User: My target is elongation factor P from the Microgenomates group: MEKTKATQLKKGNILQLDGAVWVVVSSERNFRGRGAGSVTIKMRNVKTGASVSRNYRSDELFELMQTQTLPLQYLYKTGESLFFMNPLDYEQYELAAELVGDLAKYLKEEQTVHVMMYENTPLSIIPPKSVRLKVTAAEDAVKGDTTGNAKKPVTLETGATIMAPLFIKPGEEIIVNAETGEYVERANN

The starting binder is this nanobody: EVQLVESGGGLVEAGGSLRLSCVASGLTLDDAIVAWFRQVPGQEREFVSHITMDGDKTYYADSVKGRFTISRDNAKNAMYLQMNELKPDDTAVYYCAAKLPSGYGRRVYSSMEFWGQGTQVTVSS

Structure prediction before any mutation:
């Protein structure tokens, strides 16, 4: 059974605590001057969905639970949830939007996303490093902006806006770093 | 109180067609996750079809793909299942089901909150 200090807990970790199983939503270190710091952990009960926020000593140990990953098809997002489907049995899974965060901006509908599971309950996603997305809108380059270093806003098929080189046109596919939101390159055919 | 009422089932010869309706009250269907299921007695309930909340995409079990069409009419707060080229293997009780998004992780179909009473579809050979 693996034990982990409070300071090492990350979003998506699954804890067994007080007779229940929790998913970590966020963690923040707090410093207390001379003494050992503390960590504030926001977590959700996996069975009830109830959220709590608790403060722990930095050296407190937690039992991490084993999880597995399923490749699921992303369907859509509401204000509170993202929805995924297993294409083999068509079961759908709802995942709290706050556990996905800004990554949702770069998820393409029907894209395969790896979802971390505990006993058939979806808890978080494994973030993709890069994503292939189609540009849906981009302004034409203005005369005189041909330096190759200039960038312009482009709109992606997900609705997100990023900065991309002036030569990018609507209809092109590009590779985006999902962690930074930065243009990487044109997609190869 | 939320109610889902299915209609349109019946007896039909193989190769025939039926159109099922599911009308909701106490719930707006386009704010909910909705799907059709079917069940043969003694077997587990089986997914048939789903239409997304925005109505943009439809999904079907492989056994019905190409023969069944799900649709929705938001003005009537209704969901429909057009069933063409029916086979004896399509004989079952058909249910519509709905759930509101919960904002936390759940297996959706096992947590469906609202179910209709079901409508029997019988396909004779």

How does it sit on the target?

Expert: Its CDR3 loop runs along target residues Y90 to E94, pairing backbone to backbone with that strand. CDR1 touches target F83, CDR2 reaches target L75, Y76 and M85, and the framework rests against target Y90. Numbering is sequential along each chain, with no antibody scheme. Every structure and binding outcome here is computed rather than measured.

User: Binder Y109, in CDR3, lies against target Y90, E91 and Q92 and hydrogen-bonds to the last two. Is Y109Q likely to hurt the interaction?

Expert: Yes, it is predicted to hurt, so the starting design remains the current lead. The variant has no reliable pose, but glutamine probably cannot replace the ring's broad packing surface.

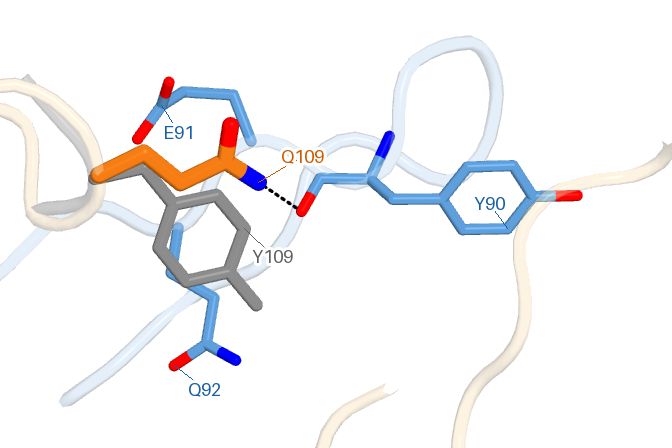
Y109Q, with the old side chain gray, the new one orange, and target Y90, E91 and Q92 blue. The close-ups each come from a single predicted structure, whose polar contacts are dashed; the text counts only contacts that most of the models share.

User: Binder S102, in CDR3, hydrogen-bonds to target E94 through both backbone and side chain. Would S102Y hurt how the binder sticks?

Expert: Yes, predicted binding weakens, and serine stays. The placement is too uncertain to read contacts from, though tyrosine may be too bulky here.

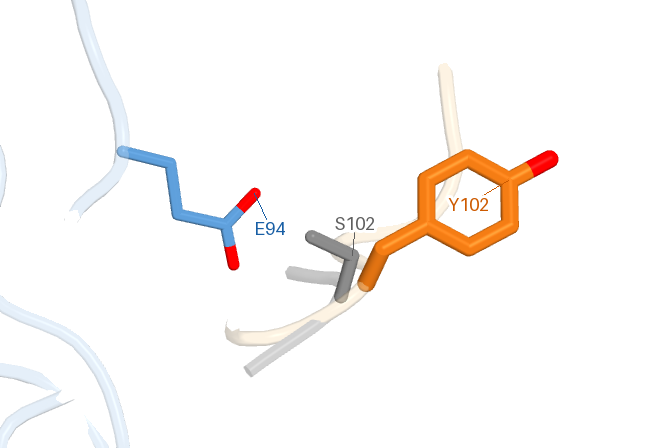
S102Y beside target E94.

User: Binder R106, in CDR3, pairs its backbone with that of target E94. Quick check on R106G: gain, loss or wash?

Expert: A predicted gain, making this the current lead. Glycine keeps the backbone bond, and binder S110 gains hydrogen bonds to target E91. Binder K99 and R107 lose their salt bridges to target E94 and E91, and binder G103 its bond to target S81. Removing the side chain may let the loop settle more comfortably along the strand.

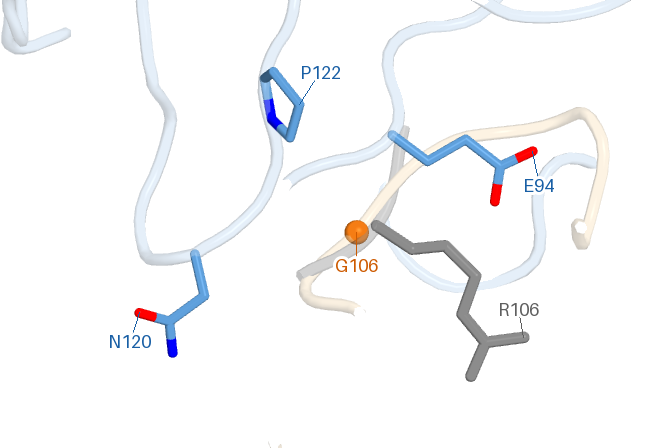
R106G with target E94, N120 and P122.

User: In CDR3, P101 touches target F83, S102 and G106 bond to target E94, and S110 bonds to target E91. Should the combination P101D, S102Y, G106Q and S110H be avoided?

Expert: Yes, predicted binding drops sharply, and none is kept. No dependable pose emerges. S102Y is already unfavorable alone, and aspartate may suit a phenyl ring poorly, but the blame cannot be apportioned.

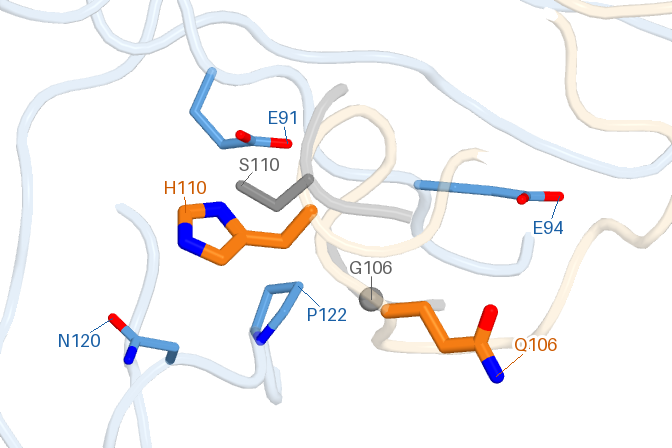
G106Q and S110H with target E91, E94, N120 and P122.

User: Binder Y109 still covers target Y90, E91 and Q92, with a side-chain hydrogen bond to Q92. Is Y109F likely to hurt?

Expert: No, it is expected to help, and it joins the current lead. Phenylalanine gives up the bond to target Q92 but keeps the packing and the backbone bond to target E91. The ring seems to be the useful part; the hydroxyl may cost more to pull out of water than its bond repays.

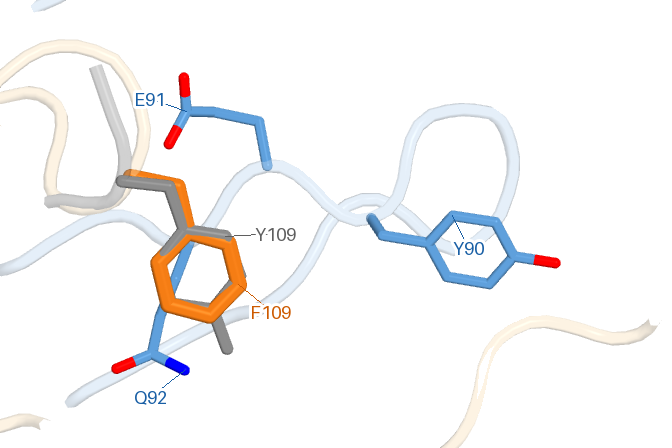
Y109F against target Y90, E91 and Q92.

User: Binder Y59, in CDR2, rests on target L75 and M85. Would Y59N hurt how it sticks?

Expert: No real effect is predicted, and the current lead keeps tyrosine. Asparagine only grazes target L75, M85 and Q92, suggesting that this ring's packing contributes little.

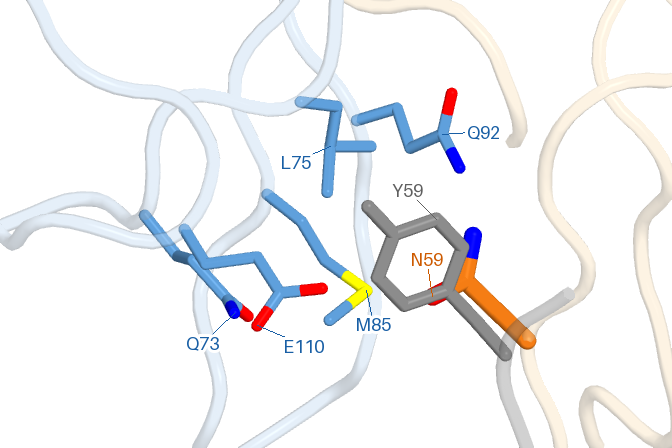
Y59N with target Q73, L75, M85, Q92 and E110.

User: Binder I33 in CDR1 touches target F83, and M53 in CDR2 touches target Y76 and T78. In CDR3, S102 bonds to target E94 and Y104 meets target T48 and G49. I33V, M53L, S102N and Y104V together: gain, loss or wash?

Expert: A computed gain, and all four enter the current lead. Both valines keep their predecessors' partners, L53 retains only target Y76, and N102 retains only the backbone bond to target E94. Binder V108 also regains packing against that glutamate. More compact hydrophobic side chains may fit better, but no single replacement can take the credit.

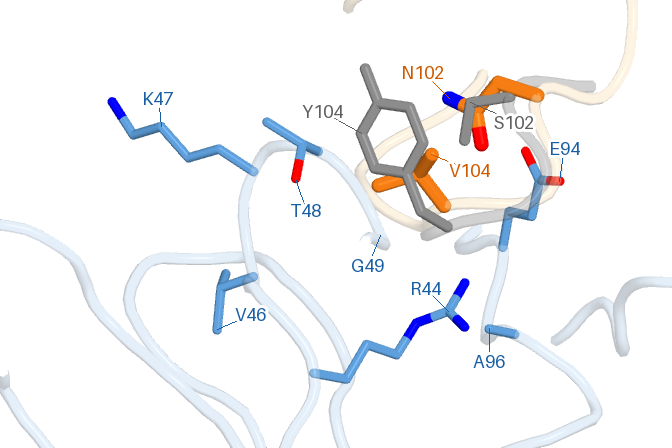
Y104V and S102N with target R44, T48, G49, E94 and nearby residues.

User: Binder L53 now leans on target Y76. Should L53V be avoided?

Expert: Not necessarily; it is neutral in the prediction, and leucine stays. Valine also reaches target Y76, so either hydrophobic side chain appears adequate.

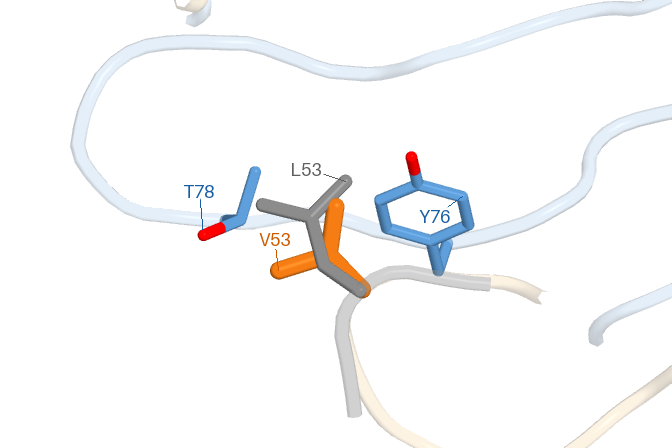
L53V beside target Y76 and T78.

User: Binder G105, in CDR3, only brushes target E94, L95 and T121. Is G105H likely to hurt the interaction?

Expert: Yes, the predicted loss is large, so glycine stays. Histidine packs against target L95, L99 and P122, but binder G103 loses a backbone bond to target R44, and binder V104 leaves target T48. Making room for the ring probably displaces the neighboring loop residues.

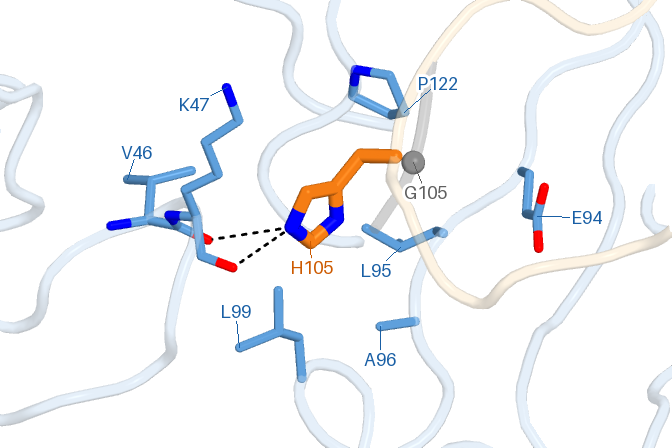
G105H with target E94, L95, L99, P122 and nearby residues.

User: Binder G106 makes the backbone pairing with target E94. Would G106A hurt how the binder sticks?

Expert: Yes, it is predicted to hurt and is not kept. The pairing survives, while binder Y59 loses a hydrogen bond that it makes to target E110 in the current lead. The local contacts do not explain the result; the loop may need glycine's small size or backbone freedom.

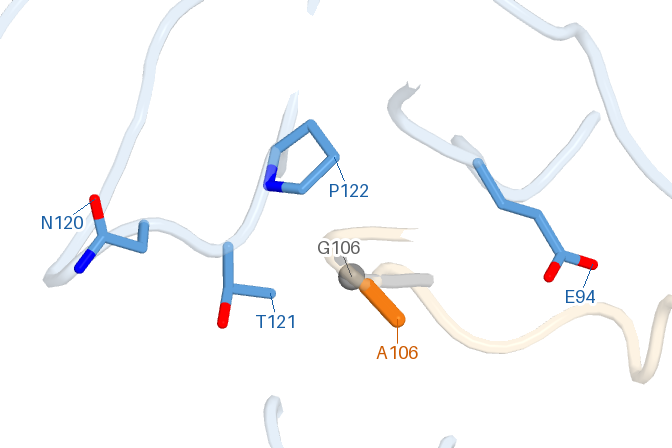
G106A with target E94, N120, T121 and P122.

User: Binder V108, in CDR3, nestles among target F83, Q92, Y93 and E94, with backbone bonds to target E91 and Q92. Is V108N a gain, a loss or a wash?

Expert: A large predicted loss, so valine stays. The variant cannot be placed with confidence. A polar amide is probably a poor substitute for a branched hydrophobic group beside those aromatic rings.

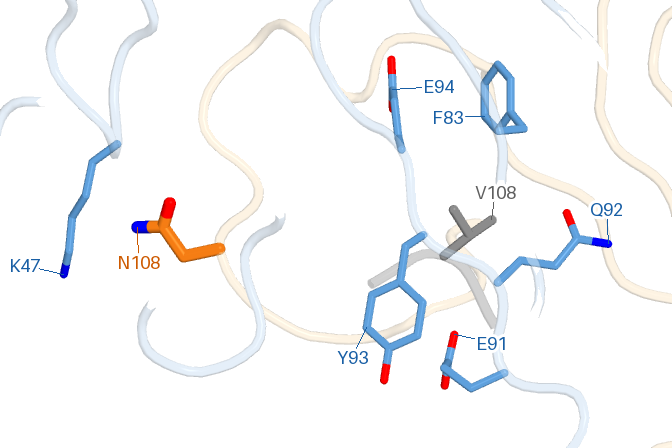
V108N laid onto the earlier design's pose, with target K47, F83 and E91 to E94.

User: In CDR2, T52 touches target Y76 and K57 touches target E110. In CDR3, V104 meets target T48 and G49, and G106 pairs with target E94. Should T52A, K57R, V104G and G106R together be avoided?

Expert: Yes, modelled binding falls steeply, and the current lead stands. Binder A52 and R106 keep the old contacts, and R57 forms a salt bridge with target E109. However, G104 loses valine's packing, and binder Y59 trades target M85 and E110 for target Y76. Restoring R106 plausibly contributes, given the earlier result there, but this variant does not isolate it.

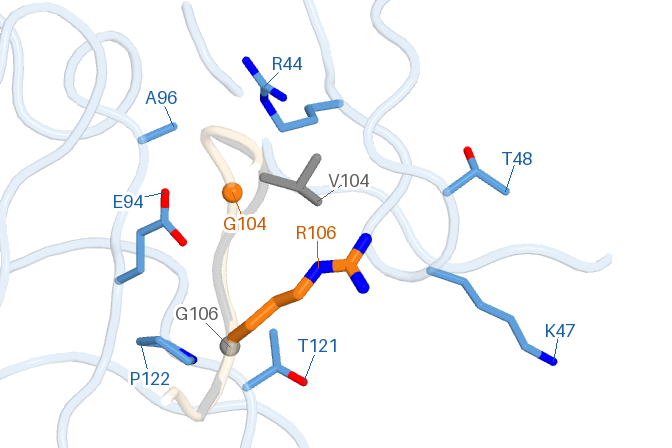
G106R and V104G with target R44, T48, E94, P122 and nearby residues.

User: In the current lead, Y59 touches target L75 and M85 and also hydrogen-bonds to target E110. Is Y59N likely to hurt in this setting?

Expert: No, the predicted interaction stays about the same, and tyrosine remains. Asparagine keeps only the packing against target M85, so the hydrogen bond looks dispensable too. Its loss is therefore an unlikely explanation for G106A.

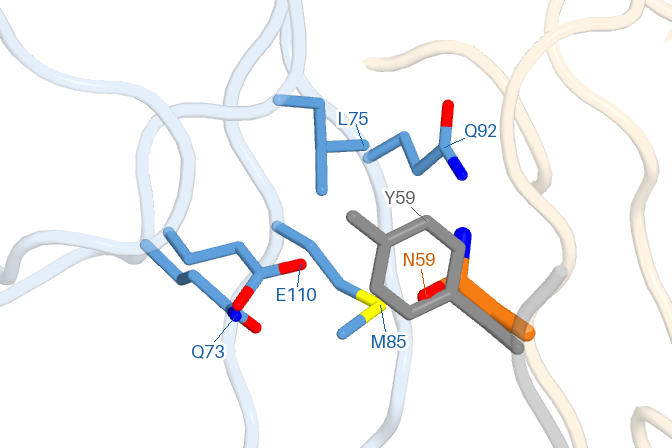
Y59N among target Q73, L75, M85, Q92 and E110.

User: Binder G106 holds target E94 through its backbone. Would G106M hurt how the binder sticks?

Expert: Yes, it is predicted to hurt badly, and glycine stays. The backbone bond persists, but binder V104 comes away from target T48 and G49. With alanine and arginine also faring worse than glycine, a side chain here seems to disturb how the loop sits.

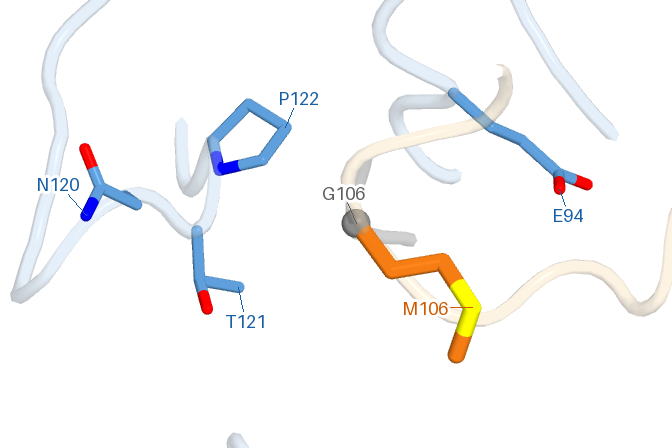
G106M with target E94, N120, T121 and P122.

User: Binder V108 sits against target F83 and Q92 to E94, with its backbone bonded to the strand. Quick check on V108Q: gain, loss or wash?

Expert: A computed loss, so valine remains. Glutamine keeps the same partners and backbone bonds, though binder H50 stops packing against target Q92. As with asparagine, the likely cost is placing a polar group where a hydrophobic one fits.

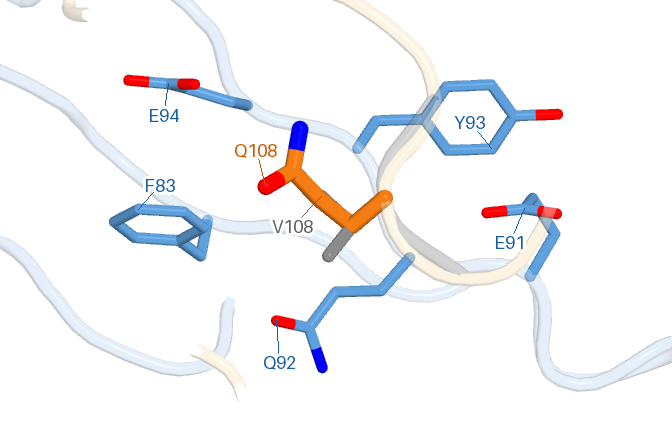
V108Q with target F83, E91, Q92, Y93 and E94.

User: Binder F109 lies across target Y90, E91 and Q92. Should the reversal F109Y be avoided?

Expert: Yes, expected binding drops greatly, and phenylalanine stays. Tyrosine keeps the packing and the backbone bond to target E91, but here its hydroxyl makes no bond to the target. Binder H50 also loses its packing against target Q92, and binder Y59 its bond to target E110. This supports the inference that the hydroxyl is a burden.

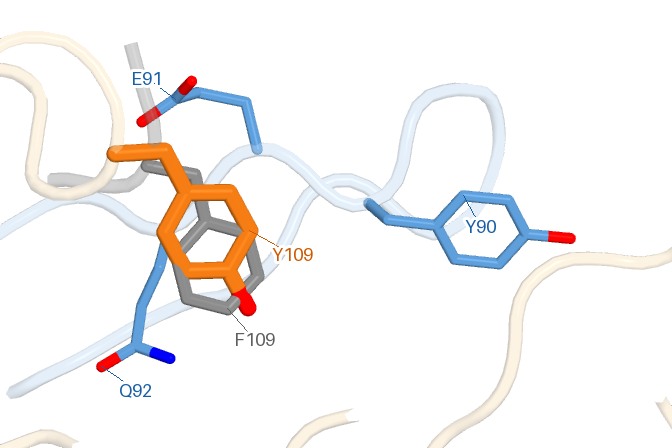
F109Y against target Y90, E91 and Q92.

User: Binder V33 and P101 touch target F83, Y59 meets target L75, M85 and E110, and R107 in CDR3 lies against target E91, Y93 and N120. Are V33I, Y59R, P101M and R107F together likely to hurt?

Expert: Yes, the predicted damage is large, and none carries forward. Binder I33, M101 and F107 retain the old partners, with M101 adding target T78. R59 leaves target M85 but forms a salt bridge with target E110. Meanwhile, binder H50 loses its bond to target Q92, and L53 leaves target Y76. Losing proline's rigidity could matter, but the cause is unresolved.

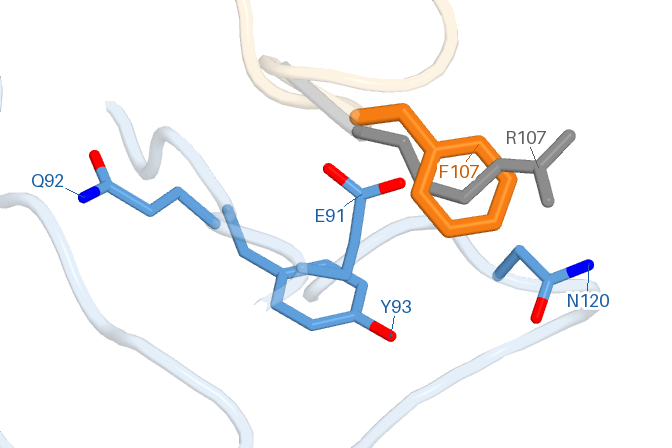
R107F with target E91, Q92, Y93 and N120.

User: Binder K57, in CDR2, rests against target E110. Would K57N hurt how the binder sticks?

Expert: No, little effect is expected, and lysine stays. Asparagine hardly reaches target E109 and E110, suggesting that a positive charge beside this acidic loop adds little.

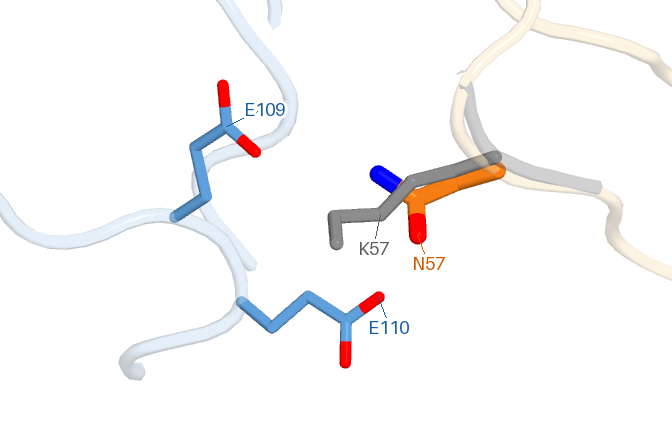
K57N beside target E109 and E110.

User: Which design comes out best overall?

Expert: The one carrying I33V, M53L, S102N, Y104V, R106G and Y109F. It is predicted to bind far better than the start, with a confidently modelled interface.

Its sequence is: EVQLVESGGGLVEAGGSLRLSCVASGLTLDDAVVAWFRQVPGQEREFVSHITLDGDKTYYADSVKGRFTISRDNAKNAMYLQMNELKPDDTAVYYCAAKLPNGVGGRVFSSMEFWGQGTQVTVSS

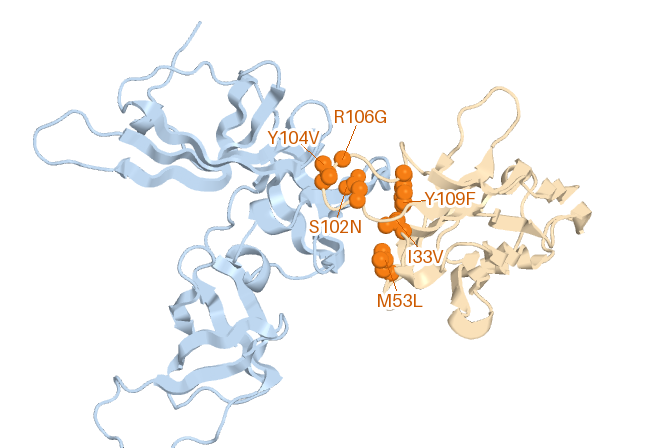
The whole final complex, with the target pale blue, the binder pale orange, and side chains that differ from the start as orange spheres.

User: What does this target want from a binder?

Expert: The predictions favor a CDR3 that lies along target Y90 to E94, held by backbone bonds from binder positions 106, 108 and 109. They favor glycine at 105 and 106, a compact hydrophobic valine at 108, and an aromatic ring without a hydroxyl at 109. Binder V33, L53, N102 and V104 are supported only as a group. Binder F47, H50 and D62 also meet the target strand, but their importance is untested.

The CDR2 positions appear more forgiving: 53 accepts leucine or valine, and 57 and 59 each tolerate asparagine. New salt bridges to target E109 or E110 do not rescue the combinations that contain them.

The predictions argue against tyrosine at binder 102, histidine at 105, added side chains at 106, polar amides at 108, and glutamine or tyrosine at 109. Overall, they favor preserving the loop's fit along the strand over adding bulk to reach new contacts.